# Side-chain changes in a minibinder against a Micromonospora winged helix-turn-helix regulator

The starting design is a 72-residue minibinder that lays the second of its two helices across the target, a winged helix-turn-helix transcriptional regulator from Micromonospora. All structures and binding outcomes here are computational predictions, and none has been measured.

Target sequence: MLDGAPRLDDRPARATTGTGDAGRRRRTGPVELVTVPVGAAAEPARTGLVLRPVRRTALLDGAPLALTRREYDLLLFLAHRPDQALGREELLREVWGHGPCLGARTVDVHVSRLRHKLADRGPVITTVHGIGYRLDRAERLRIAAG

Starting design: SNNSPAMTAYLLNDLKVILAEQKAQKKKVDKAHREFKASDGKDEKAKFDKYSAEMDKLEDLGDEWLEVKAQL

A model of the two together, with the target as the first chain:
């Protein structure tokens, strides 16, 4: 399997699948904040991605997922803005700040790294041609309290 | 602000030094990006990894710049 990172700027921008019209993507927000009661739903988040923002941890299919600080911040920012295509310049400013010398390609690099780490098991970061990036398959993501 | 005039001048000089380092590092990032874009499949992963590593160094300098800026 060629598991290499996607080529920046070489990905087809036309994505007629997984965009906008899949009935299974109708989630109302990034916040599926679930505190799991002991004994009632002991392992409800074994599949998919679970983020714990206070602890800054991530689990993918129940196993620890190592994310750099910026990978985590980018993913969390996207997860809080469901169904929104977010521009690369906006993502750069909001996740990396207003410093000099970084360009929008910084975002592309991190998206490529996140896509590799999430593979086919987590939410999907979709390129929206002419705009930027959007988080899809948010049913595969939970943001847990604590 | 909590800064004396002397501390402010020191911090402003630090920002200039870091910016010069960022500009030099950006040239390395741009070179690595061109090499990645020029790859035709055989070295693609290695070229991407180099490009990504150089980008990480630029990001670290960016964080350092912002940390100094926040003290102003």
């Amino acid at each position: 399997m060629l598991d290499g990172a996607p080529r920046l700027d070489d990905r087809p921008a036309r994505a007629t699948t997984g965009t906008g019209d899949a009935g299974r993507r109708r989630r109302t927000g990034p916040v599926e904040l679930v505190t799991v009661p002991v004994g009632a739903a002991a392992e409800p988040a074994r599949t998919g991605l679970v983020l714990r923002p206070v602890r800054r941890t991530a689990l993918l299919d129940g196993a620890p997922l190592a994310l750099t600080r910026r990978e985590y911040d980018l993913l969390l920012f996207l997860a809080h803005r469901p169904d929104q295509a977010l521009g690369r310049e906006e993502l750069l400013r909001e996740v990396w700040g207003h410093g000099p010398c970084l360009g929008a390609r910084t975002v592309d690099v991190h998206v490529s790294r996140l896509r590799h780490k999430l593979a086919d098991r987590g939410p999907v970061i979709t390129t929206v041609h002419g705009i930027g990036y959007r988080l899809d398959r948010a049913e595969r993501l939970r943001i847990a309290a604590g | 602000s909590n800064n004396s005039p002397a501390m402010t001048a020191y911090l402003l000089n630090d920002l200039k030094v870091i910016l010069a380092e960022q500009k030099a590092q950006k040239k390395k990032v741009d070179k690595a990006h061109r090499e990645f874009k020029a790859s035709d499949g055989k070295d693609e992963k290695a070229k991407f990894d180099k490009y990504s590593a150089e980008m990480d160094k630029l990001e670290d300098l960016g964080d350092e710049w912002l940390e100094v800026k926040a003290q102003l």

Binder helix 2 runs along the target's helical stretch from R105 to R113 and reaches target W96, R69 and R70. Its later turns meet the target loop from G97 to L102, as do L19 and Q22 of binder helix 1. Each variant is made from, and compared with, the best design so far, called the working design.

## 1. D56K

Binder D56, in helix 2, forms a salt bridge with target R113. Changing it to lysine is strongly disfavored by the calculation. No reliable binding arrangement emerges, probably because an attractive charge pair becomes a repulsive one.

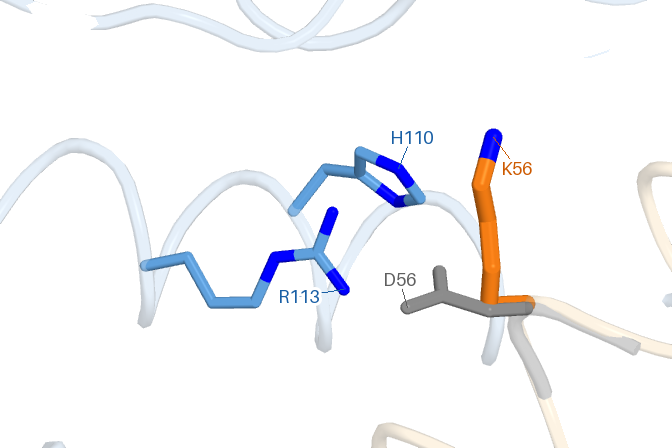
D56K near target H110 and R113, with the variant overlaid on the earlier pose, the old side chain gray, the new one orange and target residues blue. Each close-up shows one of several predicted models, with close polar atoms joined by dashes; a bond that most other predictions lack is treated as absent in the text.

## 2. F48R

Binder F48, early in helix 2, rests against target L8, S112 and R113. With arginine here, predicted affinity falls sharply. The complex cannot be modelled with confidence. The change removes a flat hydrophobic surface and likely brings positive charge too near R113.

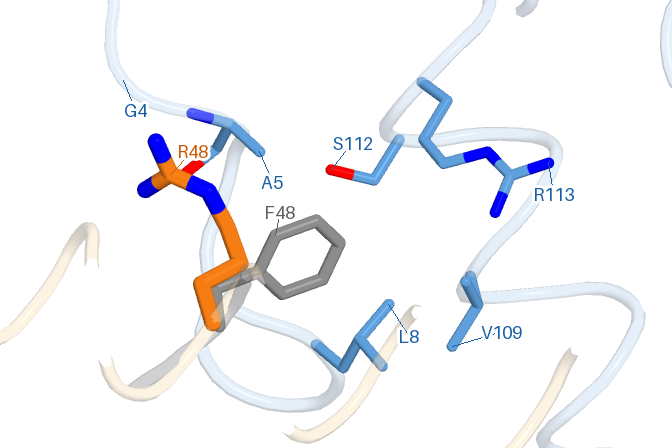
F48R overlaid on the earlier pose, near target L8, V109, S112 and R113.

## 3. D63Q

Binder D63, farther along helix 2, pairs with target R69 and R70. The glutamine variant is inferior by the score. The binder shifts, and Q63 only hydrogen-bonds to R70. A neutral amide presumably holds neighboring arginines less well than a carboxylate does.

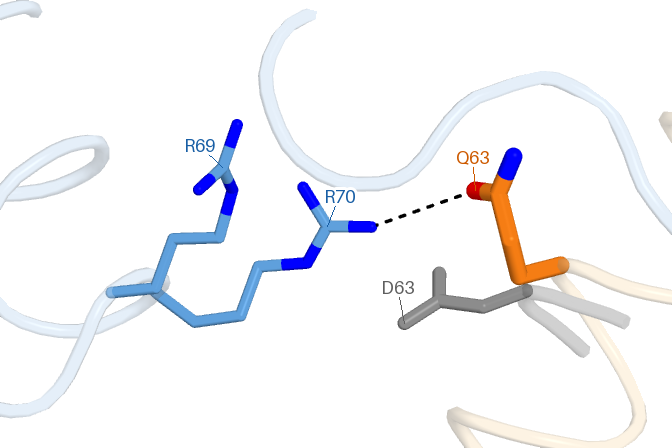
D63Q beside target R69 and R70.

## 4. E59D and L66E

In helix 2, binder E59 hydrogen-bonds to target W96 and H110 and lies against W96 and T106, while binder L66 touches target G99. Together, the changes are predicted to diminish binding greatly. No dependable pose results. Aspartate may be too short to reach E59's partners, or glutamate may suit the loop poorly, but the effects cannot be separated.

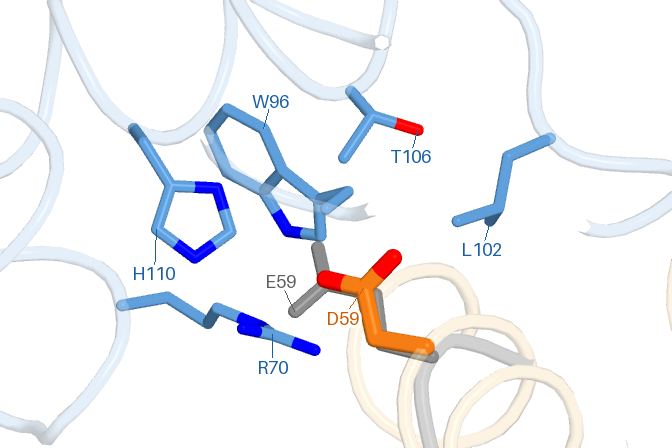
E59D overlaid on the earlier pose, among target R70, W96, L102, T106 and H110.

## 5. E44Y and S52G

Binder E44 has no consistent partner on the target, whereas S52, also in helix 2, hydrogen-bonds to target R113. Predicted affinity falls with this pair. Y44 remains unengaged, and G52 bonds to R113 through its backbone in a displaced pose. Losing the hydroxyl or loosening the helix with glycine could be responsible, though the tyrosine may also contribute.

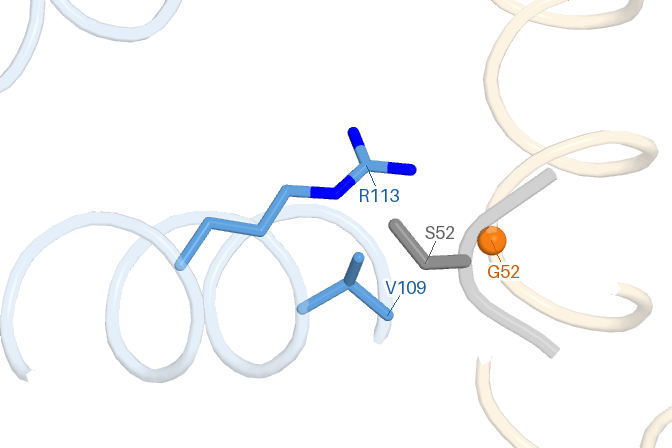
S52G near target V109 and R113.

## 6. L19M and F48W

Binder L19 leans on target P100 from helix 1, and binder F48 contacts target L8, S112 and R113. This variant is far inferior by the score. Its placement is uncertain. Tryptophan may be too bulky for the site despite being aromatic, although methionine could share the blame.

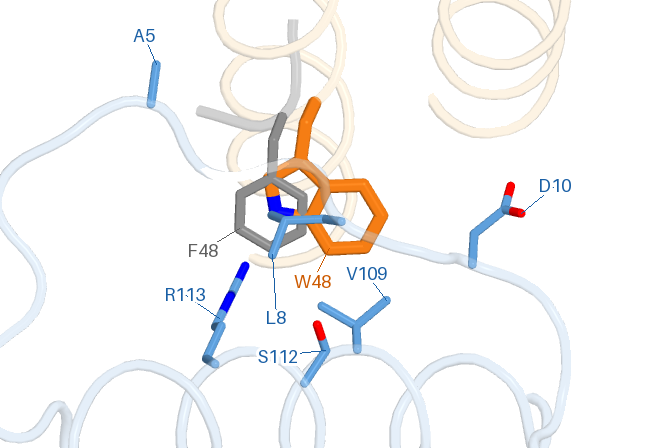
F48W near target L8, V109, S112 and R113.

## 7. Y51T and D63P

Binder Y51, in helix 2, covers target V109, and binder D63 forms salt bridges with target R69 and R70. The calculation heavily disfavors the combination. It yields no trustworthy pose. Threonine offers less hydrophobic surface, while proline removes the charge and probably distorts the helix, so either could account for the loss.

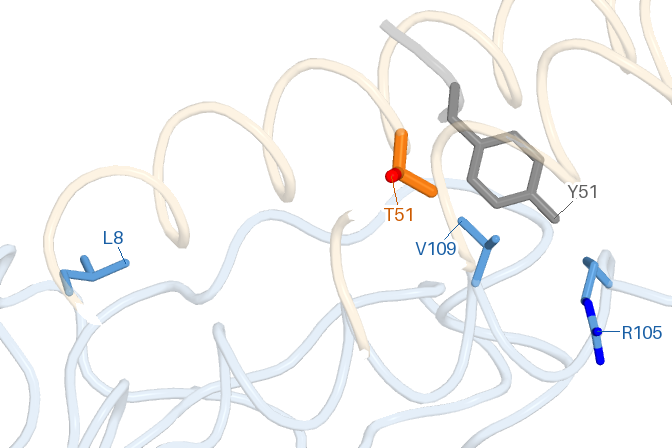
Y51T near target L8, R105 and V109.

## 8. F48M and S52V

Both binder residues meet target R113, F48 through packing that extends to L8 and S112, and S52 through a hydrogen bond. The pair is predicted to diminish binding. The binder adopts a different pose, with M48 against target P64 and A66 and V52 grazing target A66 and L67. The move suggests that the original site has lost support.

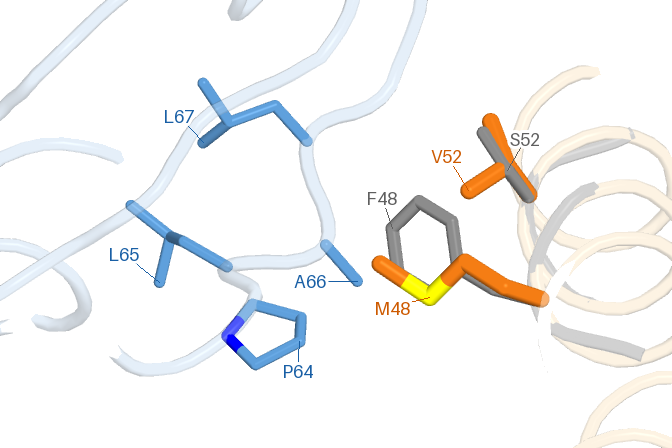
F48M and S52V near target P64, L65, A66 and L67, with the old binder overlaid on the new pose.

## 9. Q22G and D40G

Binder Q22 hydrogen-bonds to the backbone of target P100 and touches C101. Binder D40 lies in the loop between the helices, without a regular target partner. Predicted affinity rises, and this variant becomes the working design. G22 only brushes C101, G40 stays out of contact, and binder W65 loses its contact with target G99. These contacts do not explain the gain, and neither change can be credited alone.

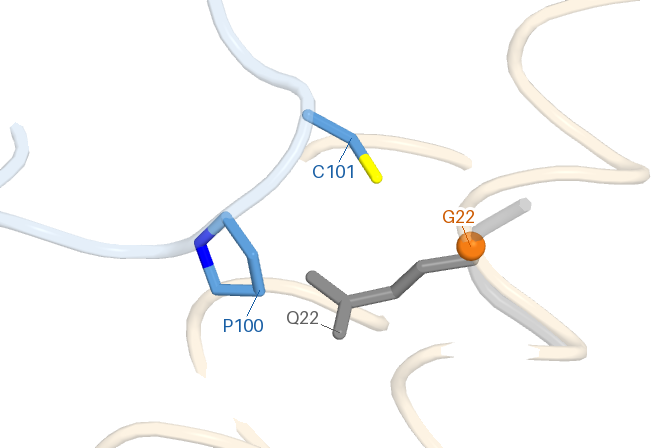
Q22G beside target P100 and C101.

## 10. M7E and G22M

In helix 1, binder M7 does not consistently reach the target, and G22 skims target C101. The pair is favored by the calculation, and both changes are carried forward. M22 lies against target P100 and C101, binder W65 regains target G99, and E7 remains unengaged. Restoring a helix-friendly side chain beside the loop may help, but its effect is not isolated from that of M7E.

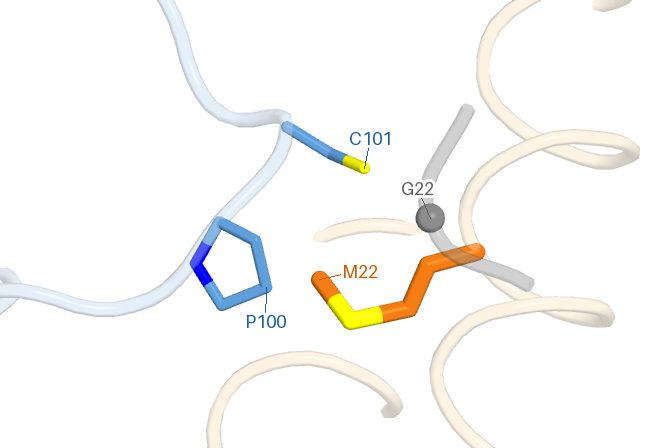
G22M beside target P100 and C101.

## 11. F48M

In the working design, binder F48 sits against target S112 and R113. Methionine alone brings a steep fall in predicted affinity. M48 makes only a glancing contact with S112, suggesting that a flexible hydrophobic chain cannot replace the ring's broad, rigid face.

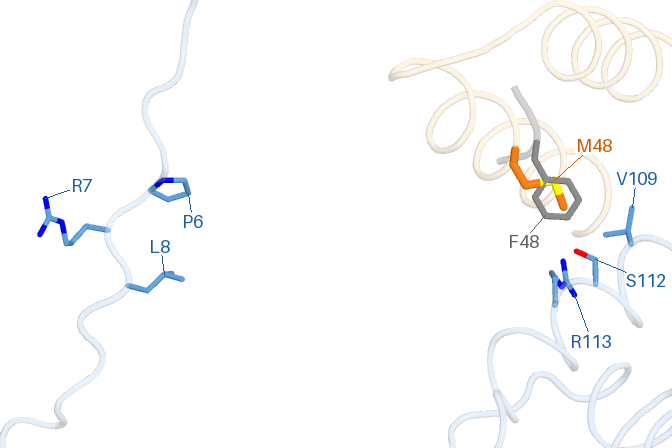
F48M near target L8, V109, S112 and R113.

## 12. F36I and W65F

Binder F36, in helix 1, has no persistent target contact, while W65, in helix 2, spans target G99 and P100. Changing both is predicted to diminish binding substantially. F65 retains only P100, I36 stays off the interface, and binder D30 gains a salt bridge with target R105. The smaller ring may cover the loop less well, or F36I may disturb the binder's own packing.

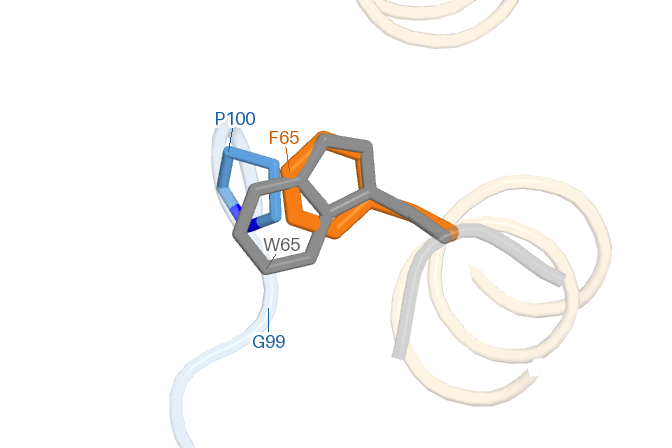
W65F beside target G99 and P100.

## 13. F48L

Leucine replaces the binder's phenyl ring where it meets target S112 and R113. By the score, the variant is markedly inferior. The binder moves, and L48 finds no lasting partner. Taken with the other changes at this position, the result suggests that shape matters as well as hydrophobicity.

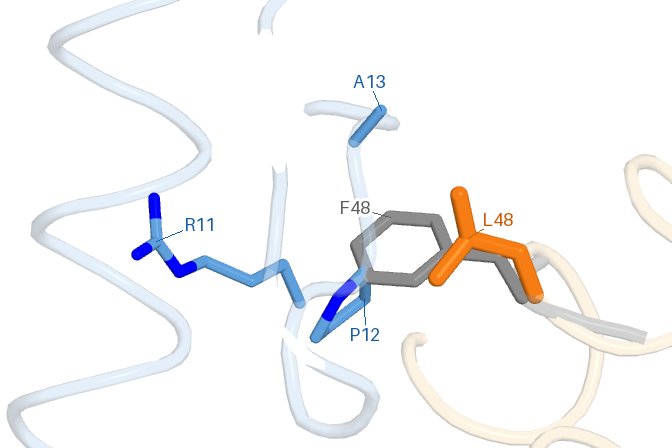
F48L near target R11, P12 and A13, with the old binder overlaid on the new pose.

## 14. G62N

Binder G62, in helix 2, makes no sustained contact with the target. Asparagine here is predicted to boost binding and joins the working design. N62 hydrogen-bonds to the backbone of target W96 and nestles against L102, while binder L66 gains a contact with target G97. The small amide probably fills an empty space while satisfying a backbone polar group.

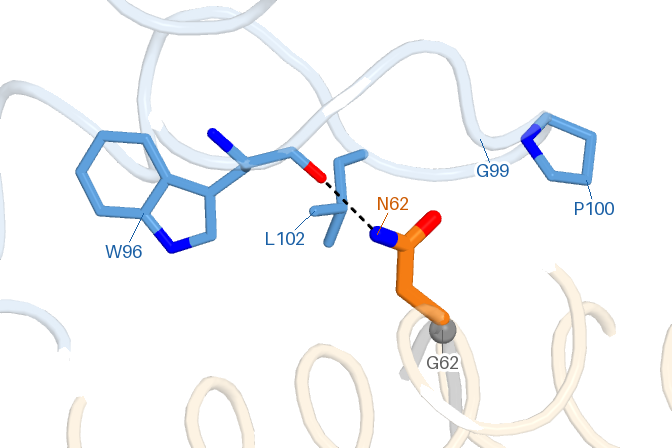
G62N among target W96, G99, P100 and L102.

## 15. E59F and D60E

Binder E59 now hydrogen-bonds to target W96 and H110, lies against target R70, W96, L102 and T106, and holds R70 by a salt bridge and a backbone hydrogen bond. Neighboring binder D60 also pairs with R70. With both changed, predicted affinity drops steeply. F59 touches L102, T106 and H110 without the polar bonds, and E60 loses R70. As the pose moves, binder F48 leaves target V109, S112 and R113. Loss of the polar network is a plausible cause, though neither change is tested alone.

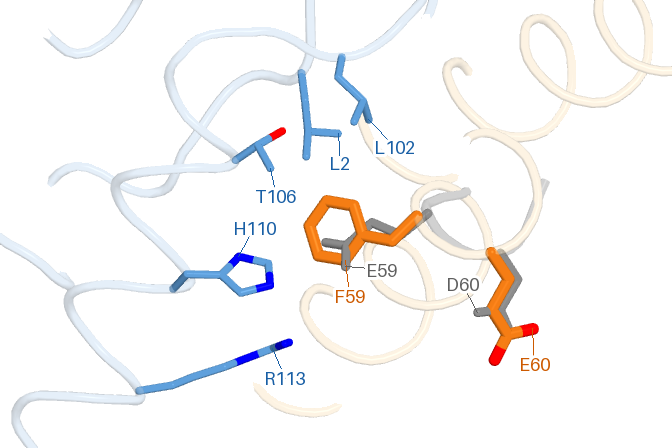
E59F and D60E near target L102, T106, H110 and R113, with the old binder overlaid on the new pose.

## 16. D14E and M22Q

In helix 1, binder D14 has no stable target partner, and M22 contacts target P100 and C101. Predicted affinity is essentially unchanged, and the working design is retained. E14 stays unengaged, while Q22 touches the same residues as methionine. Position 22 therefore appears to accept either side chain, unless the two changes offset each other.

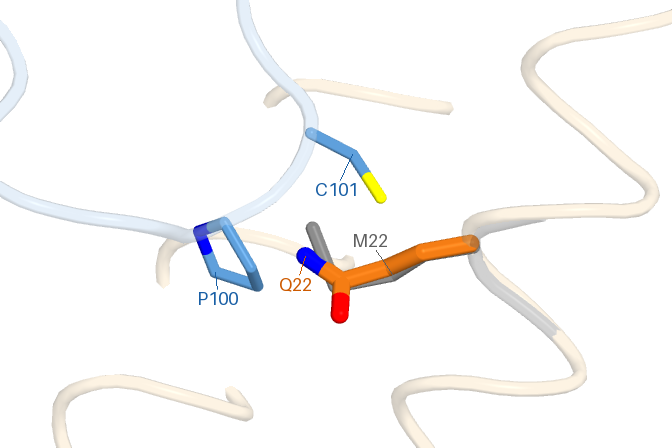
M22Q beside target P100 and C101, with the old binder overlaid on the new pose.

## 17. E59Y and L66K

Binder E59 makes its polar bonds to target R70, W96 and H110, and binder L66 rests on target G97. The calculation strongly disfavors this pair. No credible pose is obtained. Tyrosine lacks glutamate's charge and may crowd the site, while lysine adds positive charge near an arginine-rich surface, so the cause remains ambiguous.

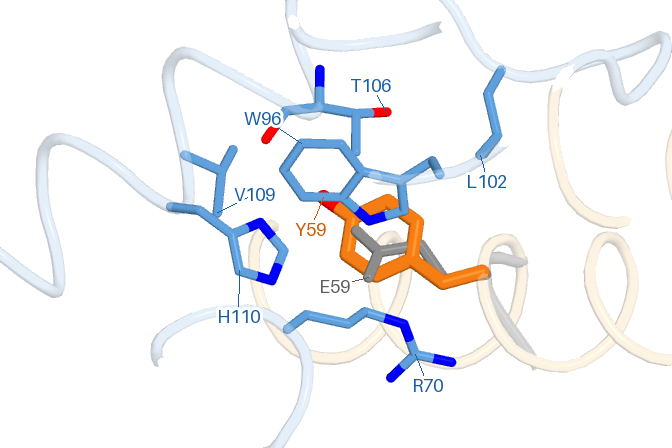
E59Y overlaid on the earlier pose, among target R70, W96, L102, T106 and H110.

## The best design and what the target favors

The best design, from variant 14, differs from the start by M7E, Q22M, D40G and G62N. It is far superior to the start by the score, and its interface is predicted with confidence.

Final design: SNNSPAETAYLLNDLKVILAEMKAQKKKVDKAHREFKASGGKDEKAKFDKYSAEMDKLEDLNDEWLEVKAQL

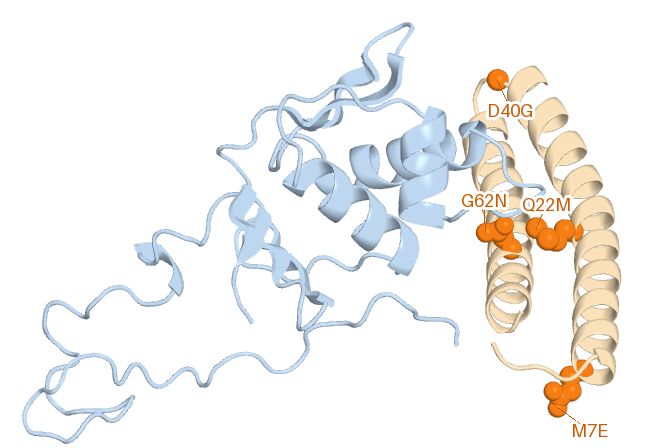
The final complex, with the target pale blue, the binder pale orange and side chains that differ from the start shown as orange spheres.

The predictions favor a helix that presents acidic side chains to the target's arginines: binder D56 to R113, D60 to R70, and D63 to R69 and R70. Glutamate at binder position 59 links target R70, W96 and H110. Every variant replacing it fares much worse, though each carries a second change. Phenylalanine is preferred at position 48, against target V109, S112 and R113, and asparagine improves on glycine at position 62, beside the backbone of target W96.

Around these positions, the models retain binder Y51 over target V109, S52 bonded to target R113, and hydrophobic L19, L58, W65 and L66 along the target loop, although their individual contributions are untested. Position 22 appears to accept methionine or glutamine. The predictions argue against positive charge facing R113, neutralizing D63, and exchanging F48 for an aliphatic side chain, with more tentative warnings against shrinking W65 or placing glycine or proline at contact positions in helix 2.